# Side-chain substitutions in a nanobody against PqqD

Target, coenzyme PQQ synthesis protein D (PqqD) from Paenibacillus: MASYIHKEKFEVLELDGESVILNADAFMVTTLNEVGSFCWSLLHEPCTIRQMIQTVQTHYAVEDESIEQDIEQFVTHLMDCGLIRHAS

Starting nanobody, numbered sequentially: QVQLQESGGGLVQAGGSLRLSCAASGRTSGIVLAGWFRQAPGKEREFVAAIIWIFGRTYDADSVKGRFAISRDNAKNTVYLQMNSLKPEDTAVYYCAAKVVFREGDGVSYPLYWGQGTQVTVSS

Computed backbone of the complex, before any changes:
């Protein structure tokens, strides 16, 4: 199973309860809501999509299976933005 | 709602120096990123340097590292590009850019604003 990690150390601002990731080399700004910010924090270390799903479900005490698709889309989005990479 | 005005361009000999300025006006309190880009004739606009406004951390393109330095003056809402050891290949129109927070309802975005550009010509 593929694992993911932050591509590099990005600066992060907190604005109005949202995390704002600054990719200055690409002159890009990416905002994350509360759940996205939590998932982002997991990616400081190699993390698979399954591990992320389990961690989110445990942290938020959710049983809803729709979270799996949301997390897969989130990871795809971060890859497309150049914010994460495959860990190995 | 943010206007960017570049100045300081001109003709300079190789090995010389120039300092570009970019004055921001309008709703400037929300600037999060500011930077410089350049475009030589027949080429795509390329990144030169950026600064994270609140932290002051700077980023330079490899082609200008060690020669160019971006900075800002919060009181004047102005971004600078100090260009040293200029080469003919630095010849381009230099554009100031900024990403500025914009709030509408409960949505937040970071629109990109550009200046009109200032010509830098480096002769050999």
């Amino acid at each position: 199973m593929a694992s993911y990690i932050h591509k590099e150390k990005f600066e992060v601002l907190e604005l109005d309860g949202e995390s704002v990731i600054l990719n200055a080399d690409a002159f890009m700004v990416t905002t994350l809501n509360e759940v996205g910010s939590f998932c982002w924090s997991l990616l400081h270390e190699p993390c698979t999509i399954r591990q992320m799903i389990q961690t989110v479900q445990t942290h938020y005490a959710v049983e809803d299976e729709s979270i799996e698709q949301d997390i897969e889309q989130f990871v795809t989005h971060l890859m497309d933005c150049g914010l994460i990479r495959h860990a190995s | 709602q943010v206007q960017l005005q570049e100045s300081g361009g001109g003709l300079v000999q190789a090995g010389g120096s120039l300092r570009l300025s970019c004055a921001a006006s309008g709703r400037t309190s929300g600037i999060v990123l500011a930077g410089w880009f350049r475009q030589a004739p027949g080429k795509e606009r390329e990144f030169v340097a950026a600064i994270i406004w609140i932290f002051g951390r700077t980023y330079d393109a490899d082609s200008v590292k060690g020669r160019f330095a971006i900075s800002r003056d919060n009181a004047k809402n102005t971004v600078y590009l100090q260009m040293n050891s200029l080469k003919p290949e630095d010849t381009a129109v230099y554009y100031c850019a900024a990403k500025v927070v914009f709030r509408e309802g409960d949505g937040v975005s970071y629109p990109l604003y550009w200046g009109q550009g200032t010509q830098v010509t480096v002769s050999s």

All structures and binding effects described here were predicted by computation, not measured.

## 1. L33S + I52D

The nanobody's Leu33, in CDR1, packed against target Leu22, Phe27 and Val29, while its Ile52, in CDR2, touched target Glu11 and Leu22. Replacing both brought a large predicted loss. No reliable binding arrangement emerged, perhaps because polar groups now faced hydrophobic surface and Asp52 could repel Glu11.

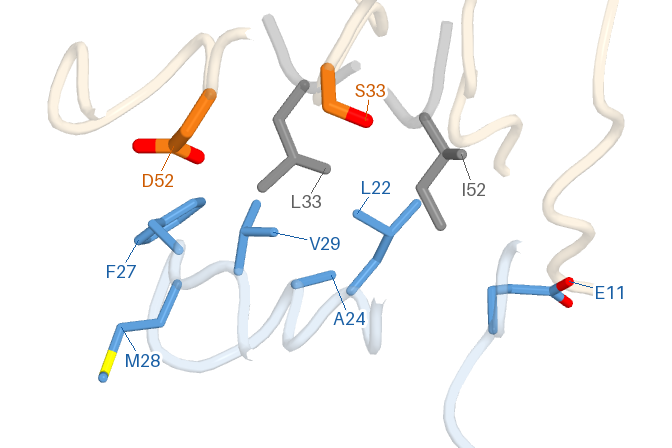
L33S + I52D near target Glu11, Leu22, Phe27 and Val29, with old side chains gray, new ones orange and target residues blue. These views use one predicted model apiece and draw its polar contacts as dashes; a bond that most other predictions lack is treated as absent in the text.

## 2. F55L

Phe55 in CDR2 rested on target Leu13. With leucine there, predicted binding was essentially unchanged, and the starting design remained the incumbent. Leu55 touched Leu13 and target Glu11, suggesting that this contact did not require an aromatic ring.

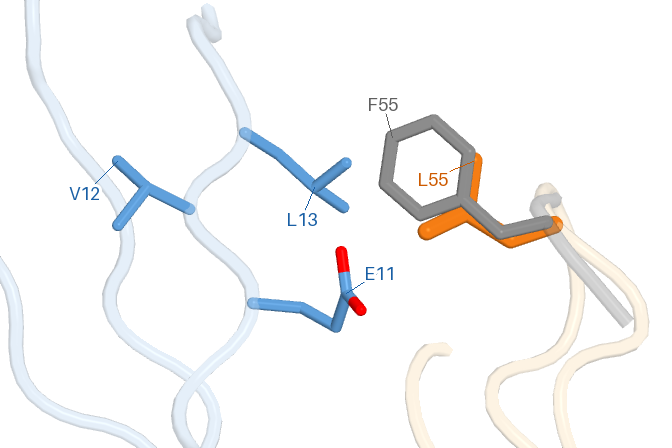
F55L beside target Glu11 and Leu13.

## 3. Y59R + K99Y

Tyr59 in CDR2 touched target Ala24. Lys99 in CDR3 lay against target Phe27 and Val29 and hydrogen-bonded to the Phe27 backbone. The double substitution was computed to be favorable and became the incumbent.

Arg59 kept the Ala24 contact and formed a salt bridge with target Asp25. Tyr99 preserved the lysine's interactions and also reached target Met28. Charge pairing and broader packing may both have helped, although their contributions were not separated.

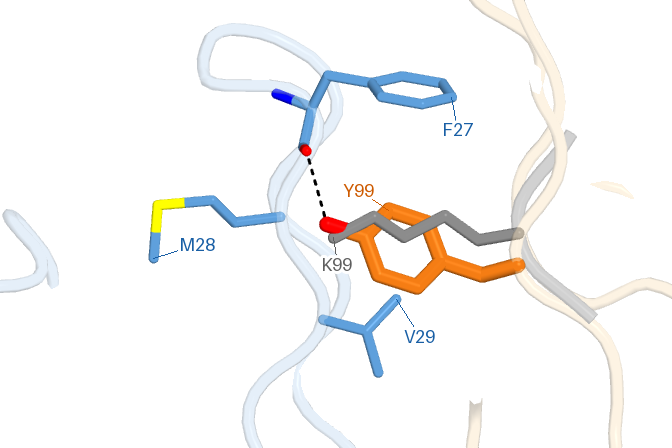
K99Y beside target Phe27, Met28 and Val29.

## 4. L33P + V108T

Leu33 now contacted target Ala24, Phe27 and Val29, whereas Val108 in CDR3 only grazed target Asp16. This pair was predicted to destabilize the complex severely. The variant could not be placed with confidence. Proline was the likelier culprit, since it removed a well-packed leucine and constrained the backbone.

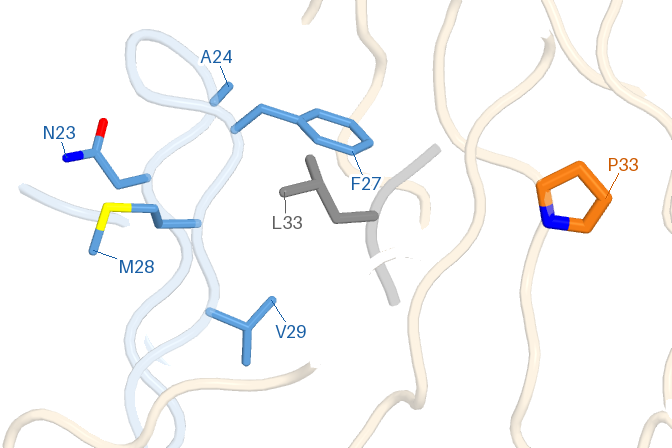
L33P, overlaid on the incumbent's pose, near target Ala24, Phe27 and Val29.

## 5. A50F + F55M

In CDR2, Ala50 touched target Phe27, and Phe55 now met target Glu11 and Leu13. The result was a predicted loss. Phe50 spread over target Ala24, Asp25 and Phe27, but Met55 let go of Leu13, and the nanobody's Arg57 and Arg59 each lost some packing. The ring's extra coverage may not have repaid those costs.

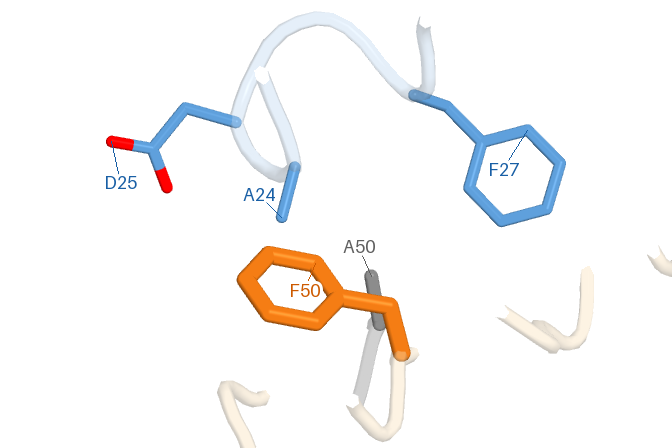
A50F facing target Ala24, Asp25 and Phe27.

## 6. L33F + R59L

Leu33 sat on target Ala24, Phe27 and Val29, and Arg59 touched Ala24 while pairing with target Asp25. The variant was computed to be strongly unfavorable. Phe33 kept leucine's partners and added target Asn23, but Leu59 retained only Ala24. Losing the salt bridge, crowding by the ring, or both could have been responsible.

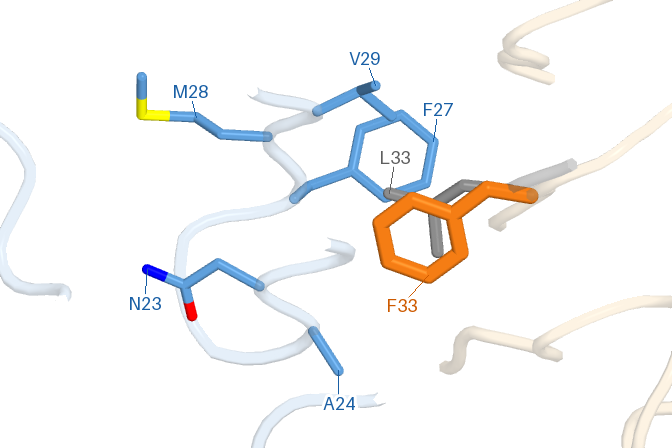
L33F beside target Asn23, Ala24, Phe27 and Val29.

## 7. L33F + A50T

Phenylalanine again replaced Leu33, this time with threonine for Ala50, both original residues having touched target Phe27. A large predicted loss followed, despite Arg59 being retained. Thr50 still met Phe27, while Phe33 reached target Leu22 and Asn23 and left Val29. The nanobody's Val32 and Ile52 also lost contacts, hinting that the bulkier ring disturbed its neighbors.

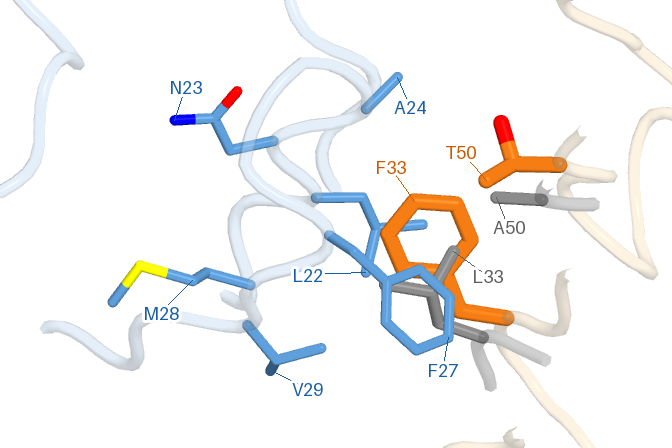
L33F + A50T near target Leu22, Asn23, Ala24 and Phe27.

## 8. G35N + Y110D

Gly35 in CDR1 brushed target Phe27, and Tyr110 in CDR3 covered target Leu15, Val20, Val29 and Thr31. Together the substitutions were predicted to destabilize the complex greatly. No dependable pose was found. Asparagine may have lacked room, or aspartate's charge may have been costly against a mostly nonpolar strand surface.

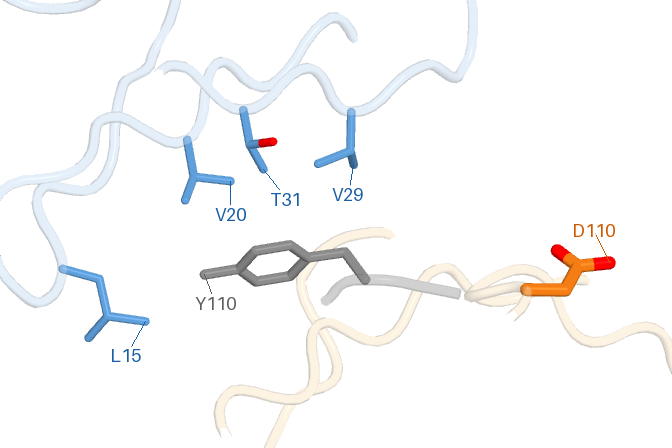
Y110D, overlaid on the incumbent's pose, near target Leu15, Val20, Val29 and Thr31.

## 9. I54T + F55L

Ile54 and Phe55 in CDR2 both touched target Leu13, with Phe55 also meeting Glu11. The change was computed to be roughly neutral, so the incumbent stayed. Thr54 scarcely reached Leu13 and Leu55 kept only Glu11, suggesting that packing on Leu13 contributed little.

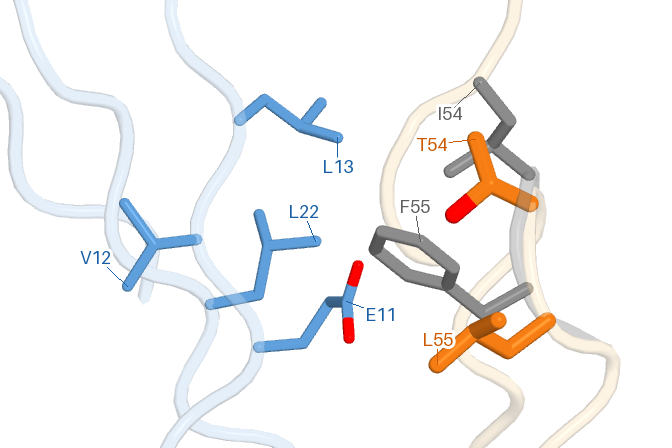
I54T + F55L near target Glu11 and Leu13.

## 10. Y99E + L112A

Tyr99 packed along target Phe27, Met28 and Val29 and hydrogen-bonded to the Phe27 backbone. Leu112, also in CDR3, made only glancing contact with Phe27. The predicted loss was large.

Glu99 gave up Met28 and the hydrogen bond, and Ala112 had no lasting partner. A carboxylate cannot donate a hydrogen bond and probably suited this hydrophobic patch poorly. A new salt bridge from the nanobody's Arg103 to target Glu18 did not compensate.

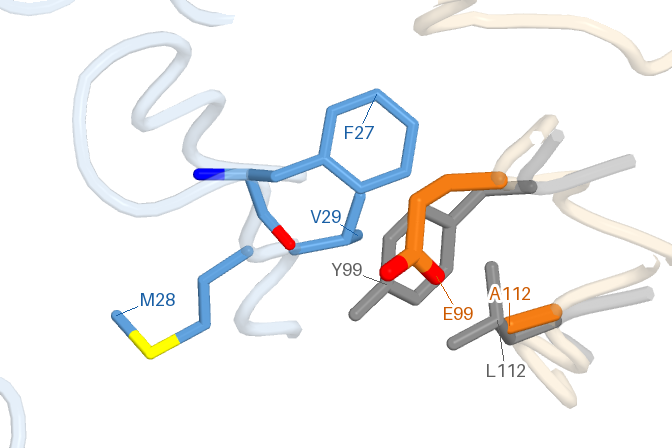
Y99E + L112A beside target Phe27, Met28 and Val29.

## 11. A34G + V108Y

Ala34 in CDR1 and Val108 lay just within reach of target Phe27 and Asp16, respectively. Predicted binding hardly moved, and neither substitution was kept. Gly34 remained peripheral. Tyr108 found target Leu15, but the nanobody's Arg103 lost its salt bridge to Asp16, so the effects may have canceled.

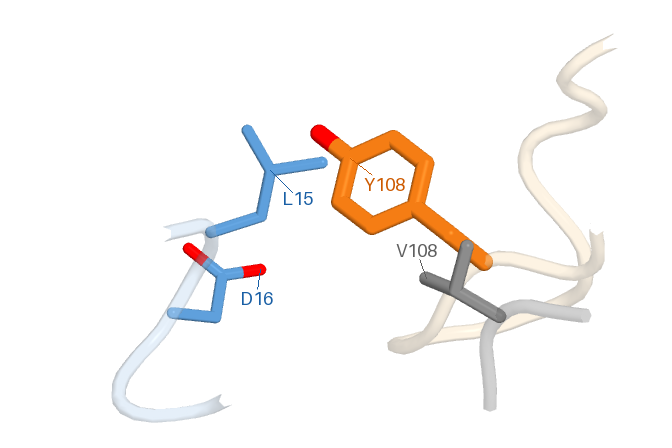
V108Y near target Leu15 and Asp16.

## 12. Y99N + Y110H

Tyr99 lined target residues Phe27 to Val29, and Tyr110 spanned target Leu15, Val20, Val29 and Thr31. Exchanging both was computed to be highly unfavorable.

The nanobody shifted, and both new residues packed only on Val29, with His110 also hydrogen-bonding to its backbone. Asn99 was probably too short to maintain tyrosine's hydrogen bond to Phe27, and the combined loss of packing may have allowed the shift.

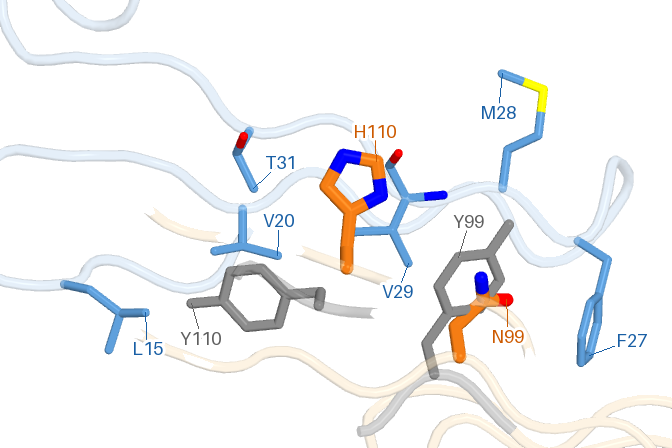
Y99N + Y110H near target Val20, Phe27, Met28, Val29 and Thr31.

## 13. A50Y

Ala50 contacted only target Phe27. Tyrosine in its place was predicted to stabilize the complex, making this variant the incumbent.

Tyr50 covered target Ala24, Asp25 and Phe27, as phenylalanine had, and also hydrogen-bonded to Asp25. Its hydroxyl plausibly made the ring a better match for this partly acidic spot. The comparison was imperfect, however, because A50F had been accompanied by F55M.

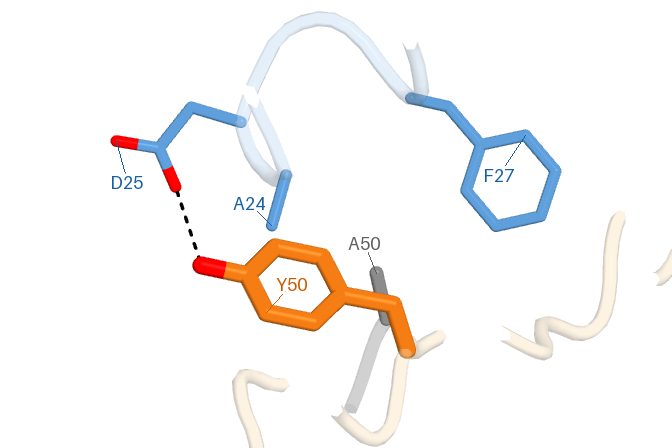
A50Y facing target Ala24, Asp25 and Phe27.

## 14. L33N + Y50H

Leu33 and Tyr50 shared target Ala24 and Phe27, with the leucine extending to Val29 and the tyrosine bonded to Asp25. Substituting both gave a large predicted loss. The complex had no well-defined arrangement, possibly because the more polar replacements stripped hydrophobic cover from Phe27.

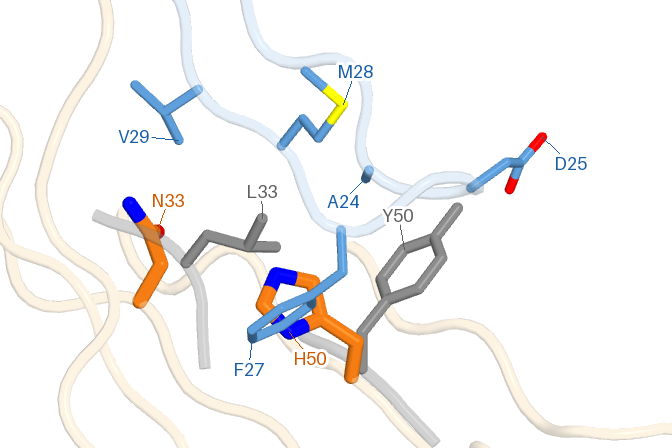
L33N + Y50H, overlaid on the incumbent's pose, near target Ala24, Asp25, Phe27 and Val29.

## 15. L33D + I52F

Leu33 still met target Ala24, Phe27 and Val29, and Ile52 lay against target Glu11 and Ala24. This combination was predicted to destabilize the complex sharply. Its pose was too uncertain to interpret. Burying aspartate would be expensive, though the larger Phe52 might also have fitted badly.

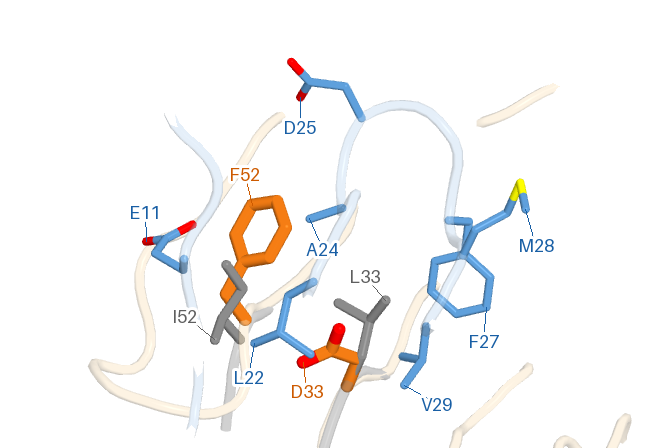
L33D + I52F, overlaid on the incumbent's pose, near target Glu11, Ala24, Phe27 and Val29.

## 16. Y50P

Tyr50 packed on target Ala24, Asp25 and Phe27 and hydrogen-bonded to Asp25. Proline was computed to be unfavorable. It touched only Ala24, and the missing ring and hydrogen bond likely outweighed a new contact between framework Phe47 and target Phe27.

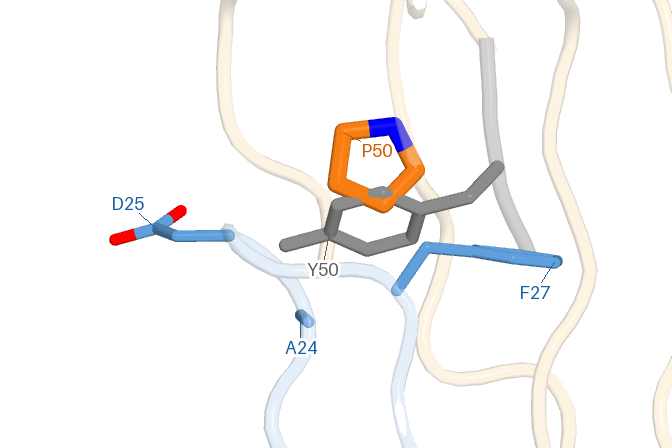
Y50P near target Ala24, Asp25 and Phe27.

## 17. V108I + Y110S

In the incumbent, Val108 had no persistent target contact, and Tyr110 rested on target Val20 and Thr31. The pair produced a predicted gain and was carried forward.

Ile108 packed on target Glu18 and Thr31 and hydrogen-bonded through its backbone to Thr31, while Ser110 touched target Val29. The nanobody's Val101 took over Val20, and its Val32 reached Val29. A small, uncharged residue at 110 may have let CDR3 settle differently, but neither substitution was tested alone.

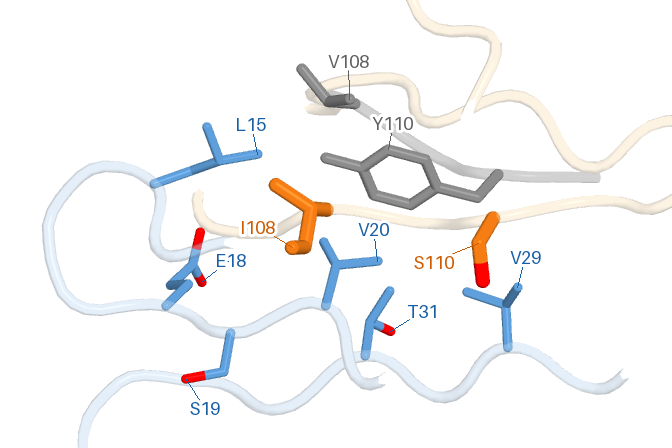
V108I + Y110S near target Glu18, Val20, Val29 and Thr31.

## 18. R57T + S110P

Arg57 in CDR2 formed a salt bridge with target Glu11, and Ser110 touched target Val29. The variant was computed to be strongly unfavorable, leaving the incumbent in place.

Thr57 lost steady contact with the target. Pro110 met Val29 and target Thr31, while Ile108 stopped packing on Glu18 and Thr31, though it made a backbone hydrogen bond to Thr31. The broken salt bridge and a stiffer loop were both plausible causes.

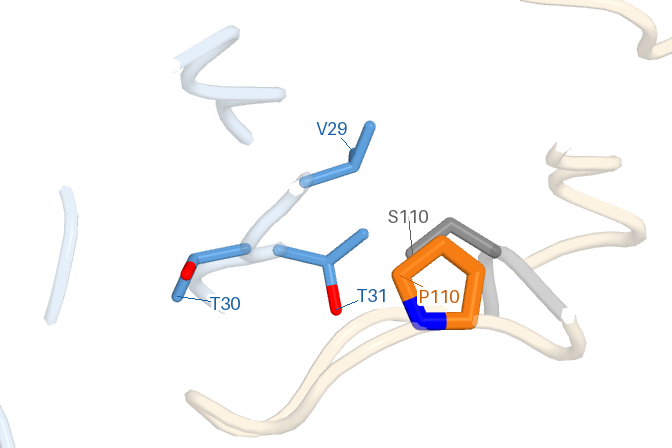
S110P beside target Val29 and Thr31.

## The resulting design

The best design combined A50Y + Y59R + K99Y + V108I + Y110S. It had a confidently modelled interface and a large predicted gain over the start.

Final nanobody: QVQLQESGGGLVQAGGSLRLSCAASGRTSGIVLAGWFRQAPGKEREFVAYIIWIFGRTRDADSVKGRFAISRDNAKNTVYLQMNSLKPEDTAVYYCAAYVVFREGDGISSPLYWGQGTQVTVSS

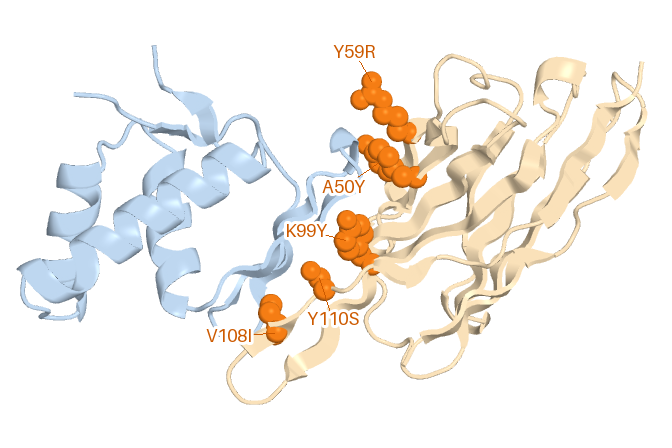
The final complex, with the target pale blue, the nanobody pale orange and side chains that differ from the start as orange spheres.

## What PqqD wants from a binder

The predictions favored hydrophobic cover for target Phe27 and Val29. The nanobody's Leu33 and Tyr99 contacted both, with Tyr99 also hydrogen-bonding to the target backbone, while its Phe37 and Ala97 helped enclose Phe27.

Nearby acidic residues called for complementary partners. Target Asp25 took a hydrogen bond from Tyr50 and a salt bridge from Arg59, and target Glu11 paired with Arg57. In CDR3, isoleucine at 108 together with serine at 110 was favored along target Glu18, Val29 and Thr31. Nanobody positions 54 and 55 appeared more tolerant.

The predictions argued against proline at nanobody position 50, acidic or short polar residues at 99, and removing either arginine. Every variant that replaced Leu33 suffered a large predicted loss. Apart from the proline at 50, these warnings came from paired substitutions, so the individual costs remained uncertain.